Recognition of a DUF4406 domain by a two-helix minibinder

The surface covered by the binder lies on a DUF4406 domain-containing protein from Eubacteriales. It is largely helical, with a stretch of loop, and mixes aromatic and aliphatic side chains with charged ones. All structures and binding effects described here are predicted by computer, with no experimental measurement behind them.

Target sequence: MKLVYICSRYRADATHTVEEAVDSALYACSVAISKGYAPIAPHLYLPRCLDDNEPAERAAGTAAGLAFLAVCDEVWQWGKTITEGMAAELARAKELGIPIKVYNTLGIPYEQWNSVKLANDPAYIAECRKAGREL

Starting binder, 67 residues: MALTRREKLRLFRRFLIRKLKDFEEQLEEILKLKEEDPEGFLKNAKDFEKEMEEFYEEMEKGRRKLR

Structure prediction before any mutation:
């Protein structure tokens, strides 16, 4: 069974709560399970047992998360927006040569999503209509 | 029988997984059209994008209601 690191946001901001971030990460884990992966998401539990206001505990939590990432077969970037915490995880994955797959928060690979969105690009639309009319 | 908040959220995630599988199948078929029917791709891709955006909004509303 392959291990996958769930790289997603955790901290609240003006538009998202911690609970919304947790629900999204749990959904990502459910998607991973449905595809036969064992999901690893330390940001679902490490913040509940560490004091982020203590620099040594924050550093230990970060190191623990990266240690889990280092043993994963893949990293899933869940959402296009990269937070500071996610940037560190993605940089570590690149350093280790661990494949990163980017998903929207519904679980569609972003590459395929971008391909669908080409239907909004006037230049691409023109090429498709030209190709469809040519004999 | 009354469901706890946790049980409701778990059932909602199961529903989302089923919808995701349906979207994955639709997406596979749409992407095949790029070579065979480029105008059909344009129409179906726009319809798919609209359906996904609408569903994403309903998903976020549903999560908020279940808290």
């Amino acid at each position: 069974m392959k291990l996958v690191y769930i790289c997603s946001r955790y901290r609240a901001d003006a538009t998202h709560t911690v609970e919304e971030a947790v629900d999204s990460a749990l959904y990502a884990c459910s998607v991973a399970i449905s595809k036969g992966y064992a999901p690893i998401a330390p940001h679902l539990y490490l913040p509940r047992c560490l004091d982020d206001n203590e620099p040594a505990e924050r550093a230990a939590g970060t190191a623990a998360g990266l240690a889990f990432l280092a043993v994963c077969d893949e990293v899933w970037q869940w959402g296009k927006t990269i937070t500071e915490g996610m940037a560190a995880e993605l940089a570590r994955a690149k350093e280790l040569g661990i494949p990163i797959k980017v998903y929207n928060t519904l679980g569609i690979p972003y590459e395929q999503w971008n391909s669908v969105k080409l239907a909004n690009d006037p230049a691409y639309i023109a090429e498709c209509r030209k190709a469809g009319r040519e004999l | 029988m009354a469901l706890t908040r946790r049980e409701k959220l778990r059932l909602f995630r199961r529903f989302l997984i089923r919808k995701l599988k349906d979207f994955e199948e639709q997406l596979e078929e749409i992407l095949k059209l790029k070579e065979e029917d480029p105008e059909g791709f344009l129409k179906n891709a726009k319809d798919f994008e609209k359906e996904m955006e609408e569903f994403y909004e309903e998903m976020e509303k549903g999560r908020r209601k279940l808290r």

Each variant is built on, and compared with, the template, meaning the best design so far. The starting binder is the first template.

1. The replacements are L to I at position 9 and F to L at position 48. Binder L9 grazes target D23, while F48 rests against target W113 and V116. For this variant, the interface is predicted to bind far worse, and the template stays. No reliable binding arrangement emerges. Losing an aromatic partner for W113 may matter, but the two effects cannot be separated.

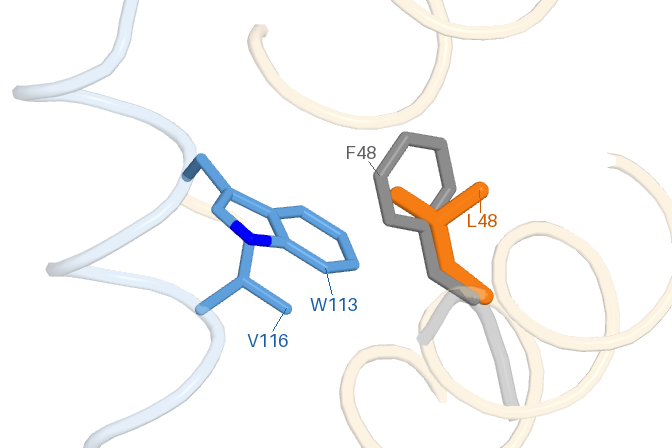
F to L at position 48 beside target W113 and V116, with the old side chain gray, the new one orange and target residues blue. The close-ups each come from a single predicted structure, whose polar contacts are dashed; the text goes by what most predictions agree on, which may be fewer bonds.

2. The single replacement is K to Q at position 34, where the lysine only brushes target S115 and Y124. Owing to this change, the modelled complex weakens sharply, and the glutamine is not kept. The binder's placement becomes uncertain. The lysine's charge or reach may count, although such faint contacts do not explain the result.

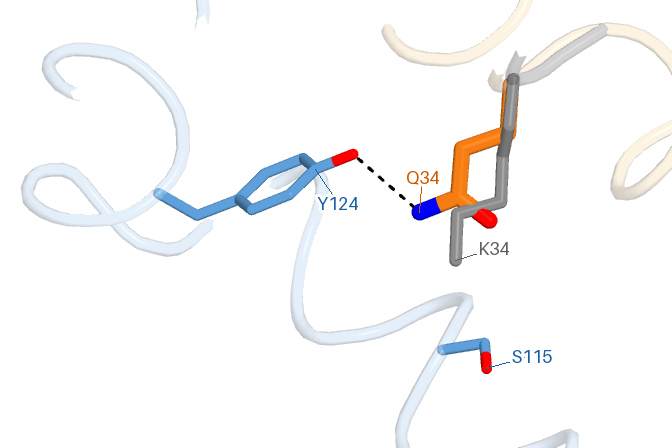
K to Q at position 34, with target S115 and Y124.

3. This variant combines I to F at position 17, E to R at position 24 and A to E at position 45. Binder I17 lies against target Y27, S30 and V31, E24 forms a salt bridge with target K35, and A45 meets target V116. What the trio produces is much weaker predicted binding, and it is discarded. No dependable complex is obtained. Plausible causes include crowding by the new ring, repulsion between arginine and K35, and a carboxylate pressed against valine.

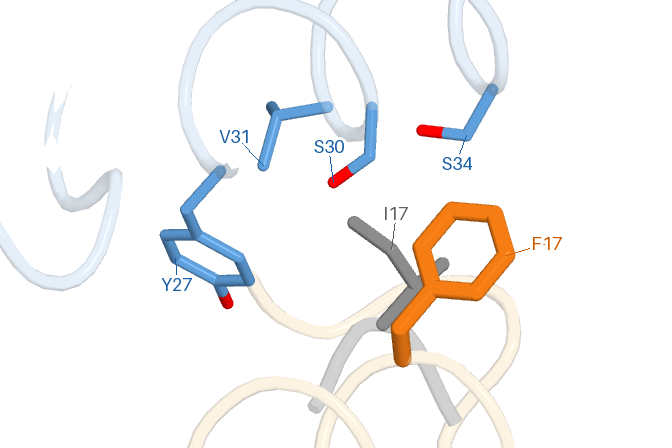
I to F at position 17, with target Y27, S30, V31 and S34.

4. The replacements are F to Y at position 55, which contacts target L106, and R to E at position 67, the terminal residue lying over target E19 and E20. With this pair, the binder is expected to hold the target far more loosely, so the template stands. Its position is left unresolved. A glutamate facing two glutamates is a likely liability, though the added hydroxyl near L106 could also contribute.

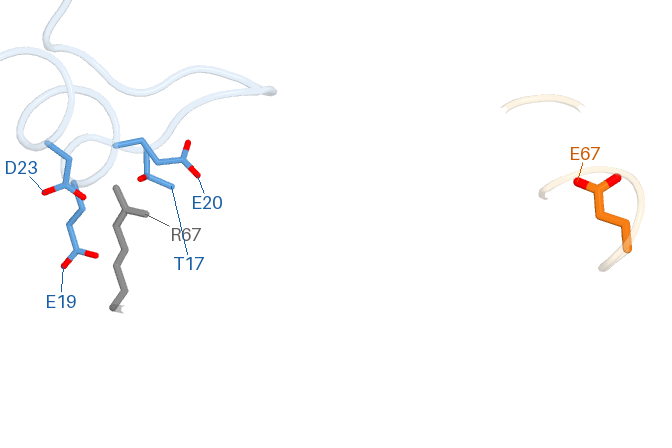
R to E at position 67, with target T17, E19, E20 and D23.

5. The second helix receives L to I at position 42 and E to M at position 49. Binder L42 touches target A119, Y124, I125 and C128, while E49 meets target W113 and hydrogen-bonds to N120. In comparison to the template, this binder shows a predicted gain in affinity and becomes the new template. I42 keeps the leucine's partners except A119. M49 gives up the hydrogen bond but lies along W113, V116 and K117. Binder L27 and F41 also reach V116 as F48 leaves it, and E39 forms a salt bridge with target R129. An uncharged chain may suit the surface around W113 better, though neither replacement is tested alone.

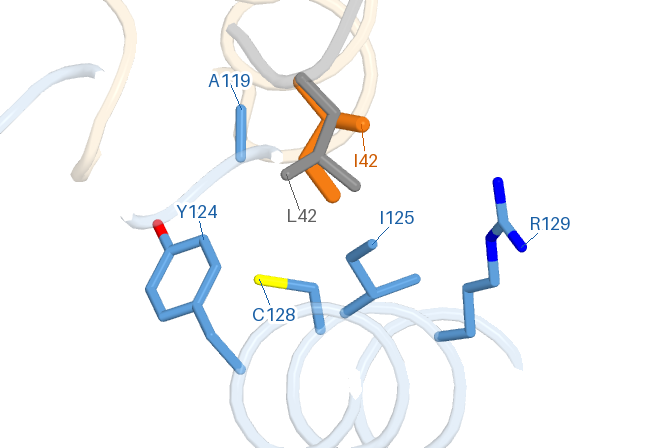
L to I at position 42, with target A119, Y124, I125, C128 and R129.

6. The replacements are F to I at position 41, K to V at position 46 and M to L at position 59. Binder F41 covers target V116, A119 and Y124, K46 contacts A119, and M59 contacts L106. Here the changes greatly lower computed binding, and none is retained. The model offers no trustworthy fit. All three introduce shorter, branched side chains, which may fail to span the gap to the target.

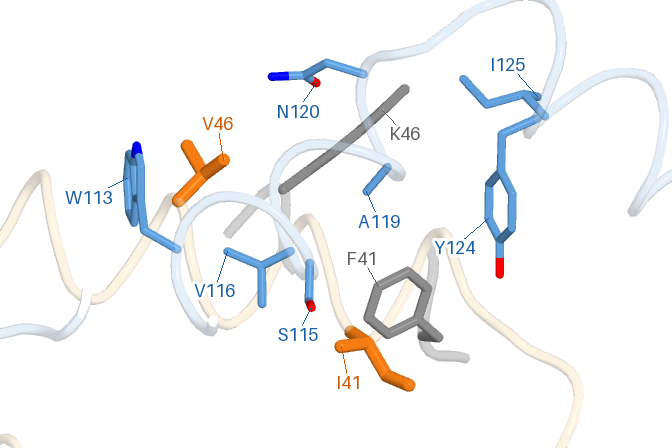
F to I at position 41 and K to V at position 46, with target residues including V116, A119 and Y124.

7. This variant carries I to V at position 17, facing target Y27, S30 and V31, and R to N at position 63, lying against target D23. For this pair, the interface is predicted to bind much worse, leaving the template unchanged. The binder has no well-defined location. Both side chains shrink and one loses its charge, so either could be responsible.

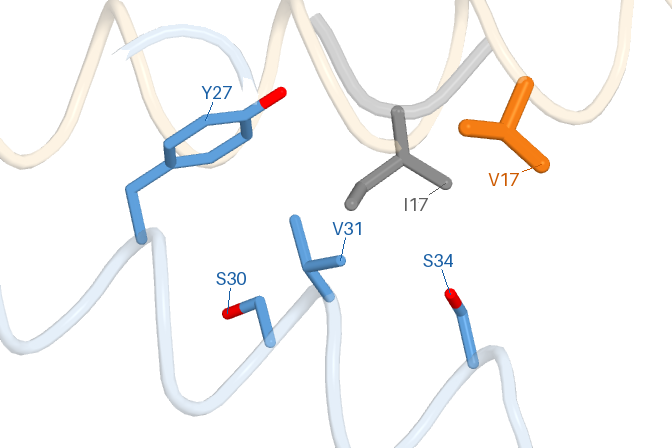
I to V at position 17, with target Y27, S30, V31 and S34.

8. F to L at position 48 is paired with R to N at position 63. In the template, the phenylalanine touches target W113 and the arginine target D23. Owing to these replacements, the computed complex weakens severely, and both are dropped. Again no credible arrangement appears. Each replacement has already featured in an unfavorable variant, so the cause remains ambiguous.

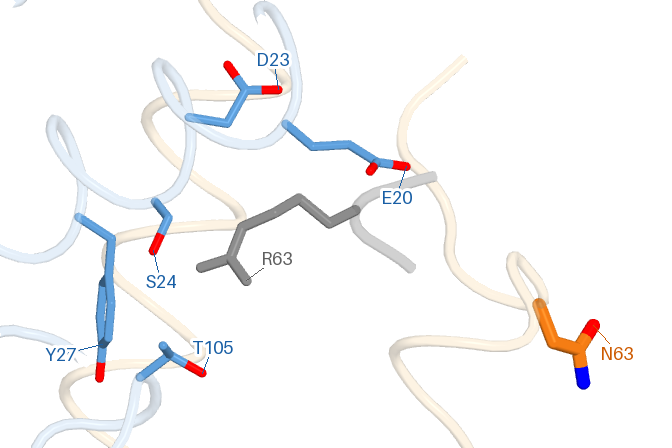
R to N at position 63, with target residues including E20, D23 and Y27.

9. R to N at position 63 is now made alone, at the contact with target D23. What it produces is far weaker predicted binding, and the arginine stays. The binder's placement is again uncertain. A long cationic side chain probably complements this acidic region as a short amide cannot. This loss could by itself account for variants 7 and 8, leaving their other replacements unjudged.

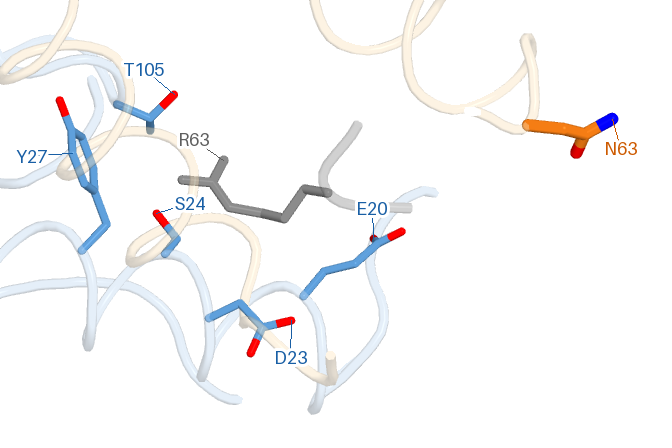
R to N at position 63, with target E20, D23, S24, Y27 and T105.

10. The replacements are L to G at position 9, E to K at position 25 and M to Q at position 49. Binder L9 touches target D23, E25 has no lasting partner on the target, and M49 lies along target W113, V116 and K117. With these changes, the binder is expected to hold the target more tightly, and it becomes the template. Q49 keeps the methionine's contacts and adds hydrogen bonds to N120 and the V116 backbone. G9 and K25 make no persistent target contact. Elsewhere, binder L27 gains target I108 and F48 regains V116, while R5 loses salt bridges to E19 and D23, and R13 leaves Y27. A neutral amide that both packs and hydrogen-bonds is an attractive explanation, but the credit belongs to the set.

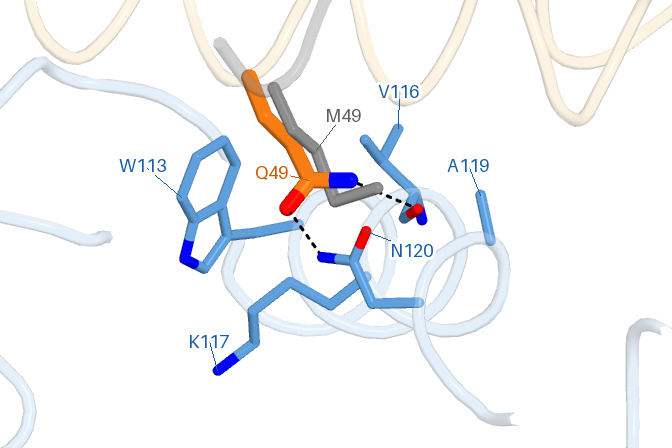
M to Q at position 49, with target W113, V116, K117, A119 and N120.

11. This variant combines R to M at position 13, F to W at position 48 and Y to F at position 56. The old residues contact, respectively, target L26, the W113 and V116 pair, and L106. In comparison to the template, the binder shows a large predicted loss of affinity and is set aside. No convincing complex results. Position 48 may need a close match in size, since neither leucine nor tryptophan appears in a favorable variant, but neither is tested alone.

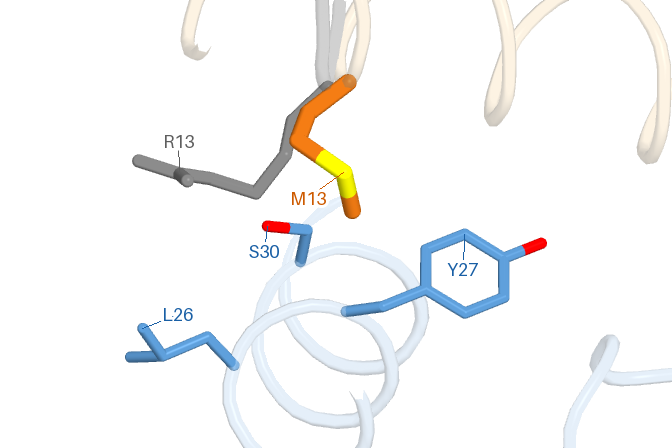
R to M at position 13, with target L26, Y27 and S30.

12. The replacements are K to M at position 34, I to F at position 42 and K to R at position 46. Binder K34 skims target S115, L118 and Y124, I42 sits against I125 and C128, and K46 meets A119. Here the changes lower modelled binding drastically, and the template is kept. The binder adopts a different orientation, with M34 grazing target Y27, F42 lacking a stable partner and R46 forming a salt bridge with target E20. The ring may be too bulky for the isoleucine's site, and removing K34 was already costly in variant 2.

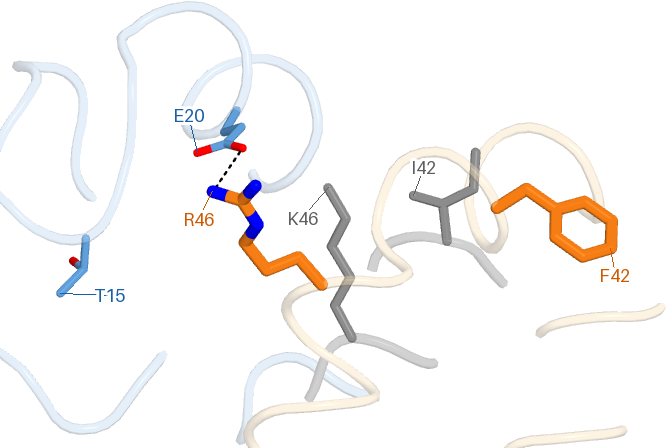
I to F at position 42 and K to R at position 46, with target T15 and E20.

13. This variant carries L to I at position 16, E to I at position 39 and F to L at position 41. Binder L16 contacts target Y27, E39 pairs with target R129, and F41 meets target Y124. For this combination, the interface is predicted to bind far worse, and it is not pursued. No binding geometry can be assigned with confidence. Losing the salt bridge or the aromatic contact could be responsible, as could isoleucine's poorer helix propensity.

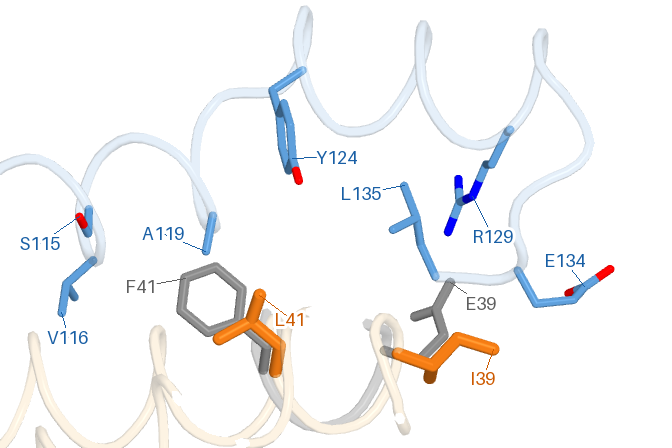
F to L at position 41 and E to I at position 39, with target residues including V116, Y124 and R129.

14. The single replacement is R to A at position 6, a first-helix residue without a persistent target contact. Owing to this change, the modelled complex strengthens, and the variant becomes the template. The alanine makes no lasting contact either, so the contacts do not explain the gain. It may steady the helix or relieve repulsion among the binder's neighboring basic residues.

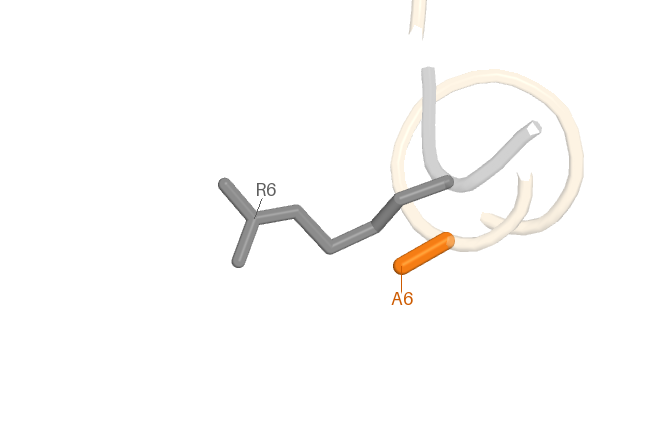
R to A at position 6, with no target residue near enough to be drawn.

15. The single replacement is L to A at position 20, where the leucine fits against target V31 and G107. What it produces is much weaker predicted binding, so the leucine remains. A20 only grazes target Y27, L106 and I108. Binder L27, L31 and M59 also lose their contacts with target I108, Q112 and Y27, respectively. The leucine's bulk appears to seat the binder, supporting contacts well beyond its own.

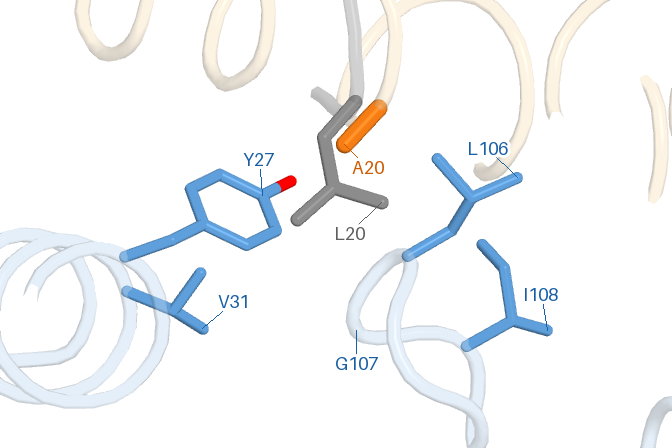
L to A at position 20, with target Y27, V31, L106, G107 and I108.

16. The replacements are R to K at position 5 and Y to K at position 56. Binder R5 again has its salt bridge with target E19 in this template, and Y56 contacts target L106. With this pair, the binder is expected to hold the target about as tightly as before, and the template stays. K5 preserves the salt bridge, K56 still touches L106, and binder E60 no longer sits close to the like-charged target E20. Lysine seems to supply enough charge at one site and enough hydrocarbon at the other.

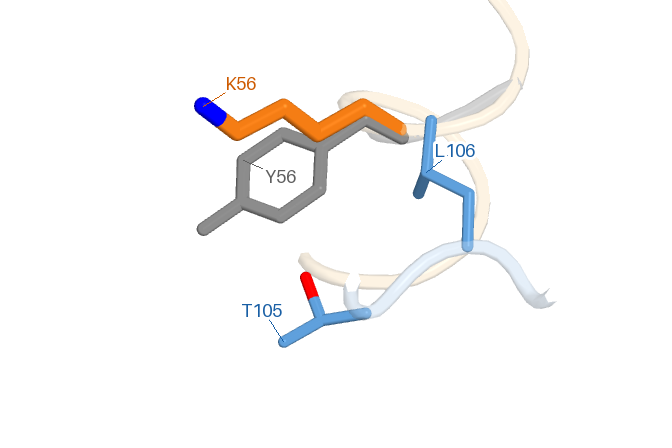
Y to K at position 56, with target T105 and L106.

The best design overall is variant 14, predicted to bind far better than the starting binder. It carries R to A at position 6, L to G at position 9, E to K at position 25, L to I at position 42 and E to Q at position 49.

Final sequence: MALTRAEKGRLFRRFLIRKLKDFEKQLEEILKLKEEDPEGFIKNAKDFQKEMEEFYEEMEKGRRKLR

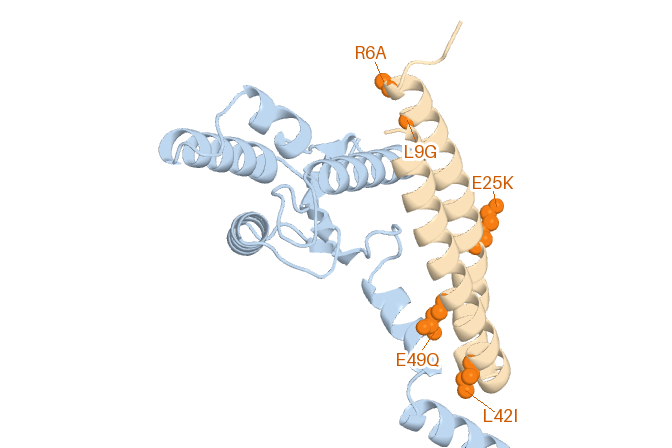
The whole final complex, with the target pale blue, the binder pale orange and side chains differing from the start as orange spheres.

On this target, the predictions favor a nonpolar center with complementary charges at its edges. Single replacements give the firmest guidance: a substantial aliphatic side chain at binder position 20 against target V31 and G107, arginine at 63 near target D23, lysine at 34, and alanine rather than arginine at 6, away from the interface.

Combined replacements and modelled contacts suggest the rest. Binder I17 covers target Y27 and V31, F41 and F48 meet target Y124 and W113, and M52, F55 and M59 gather around target L106. Position 42 suits an aliphatic residue against target I125 and C128, and position 49 a neutral amide reaching target N120 and the V116 backbone. Binder glutamates at 24 and 39 pair with target K35 and R129, while basic residues at 5 and 67 face the target's acidic patch around E19 and D23. Positions 5 and 56 tolerate lysine together. The predictions argue against shrinking L20 or neutralizing K34 and R63 and, less firmly, against resizing the phenylalanines at 41 and 48, putting a ring at 17 or 42, or reversing the paired charges.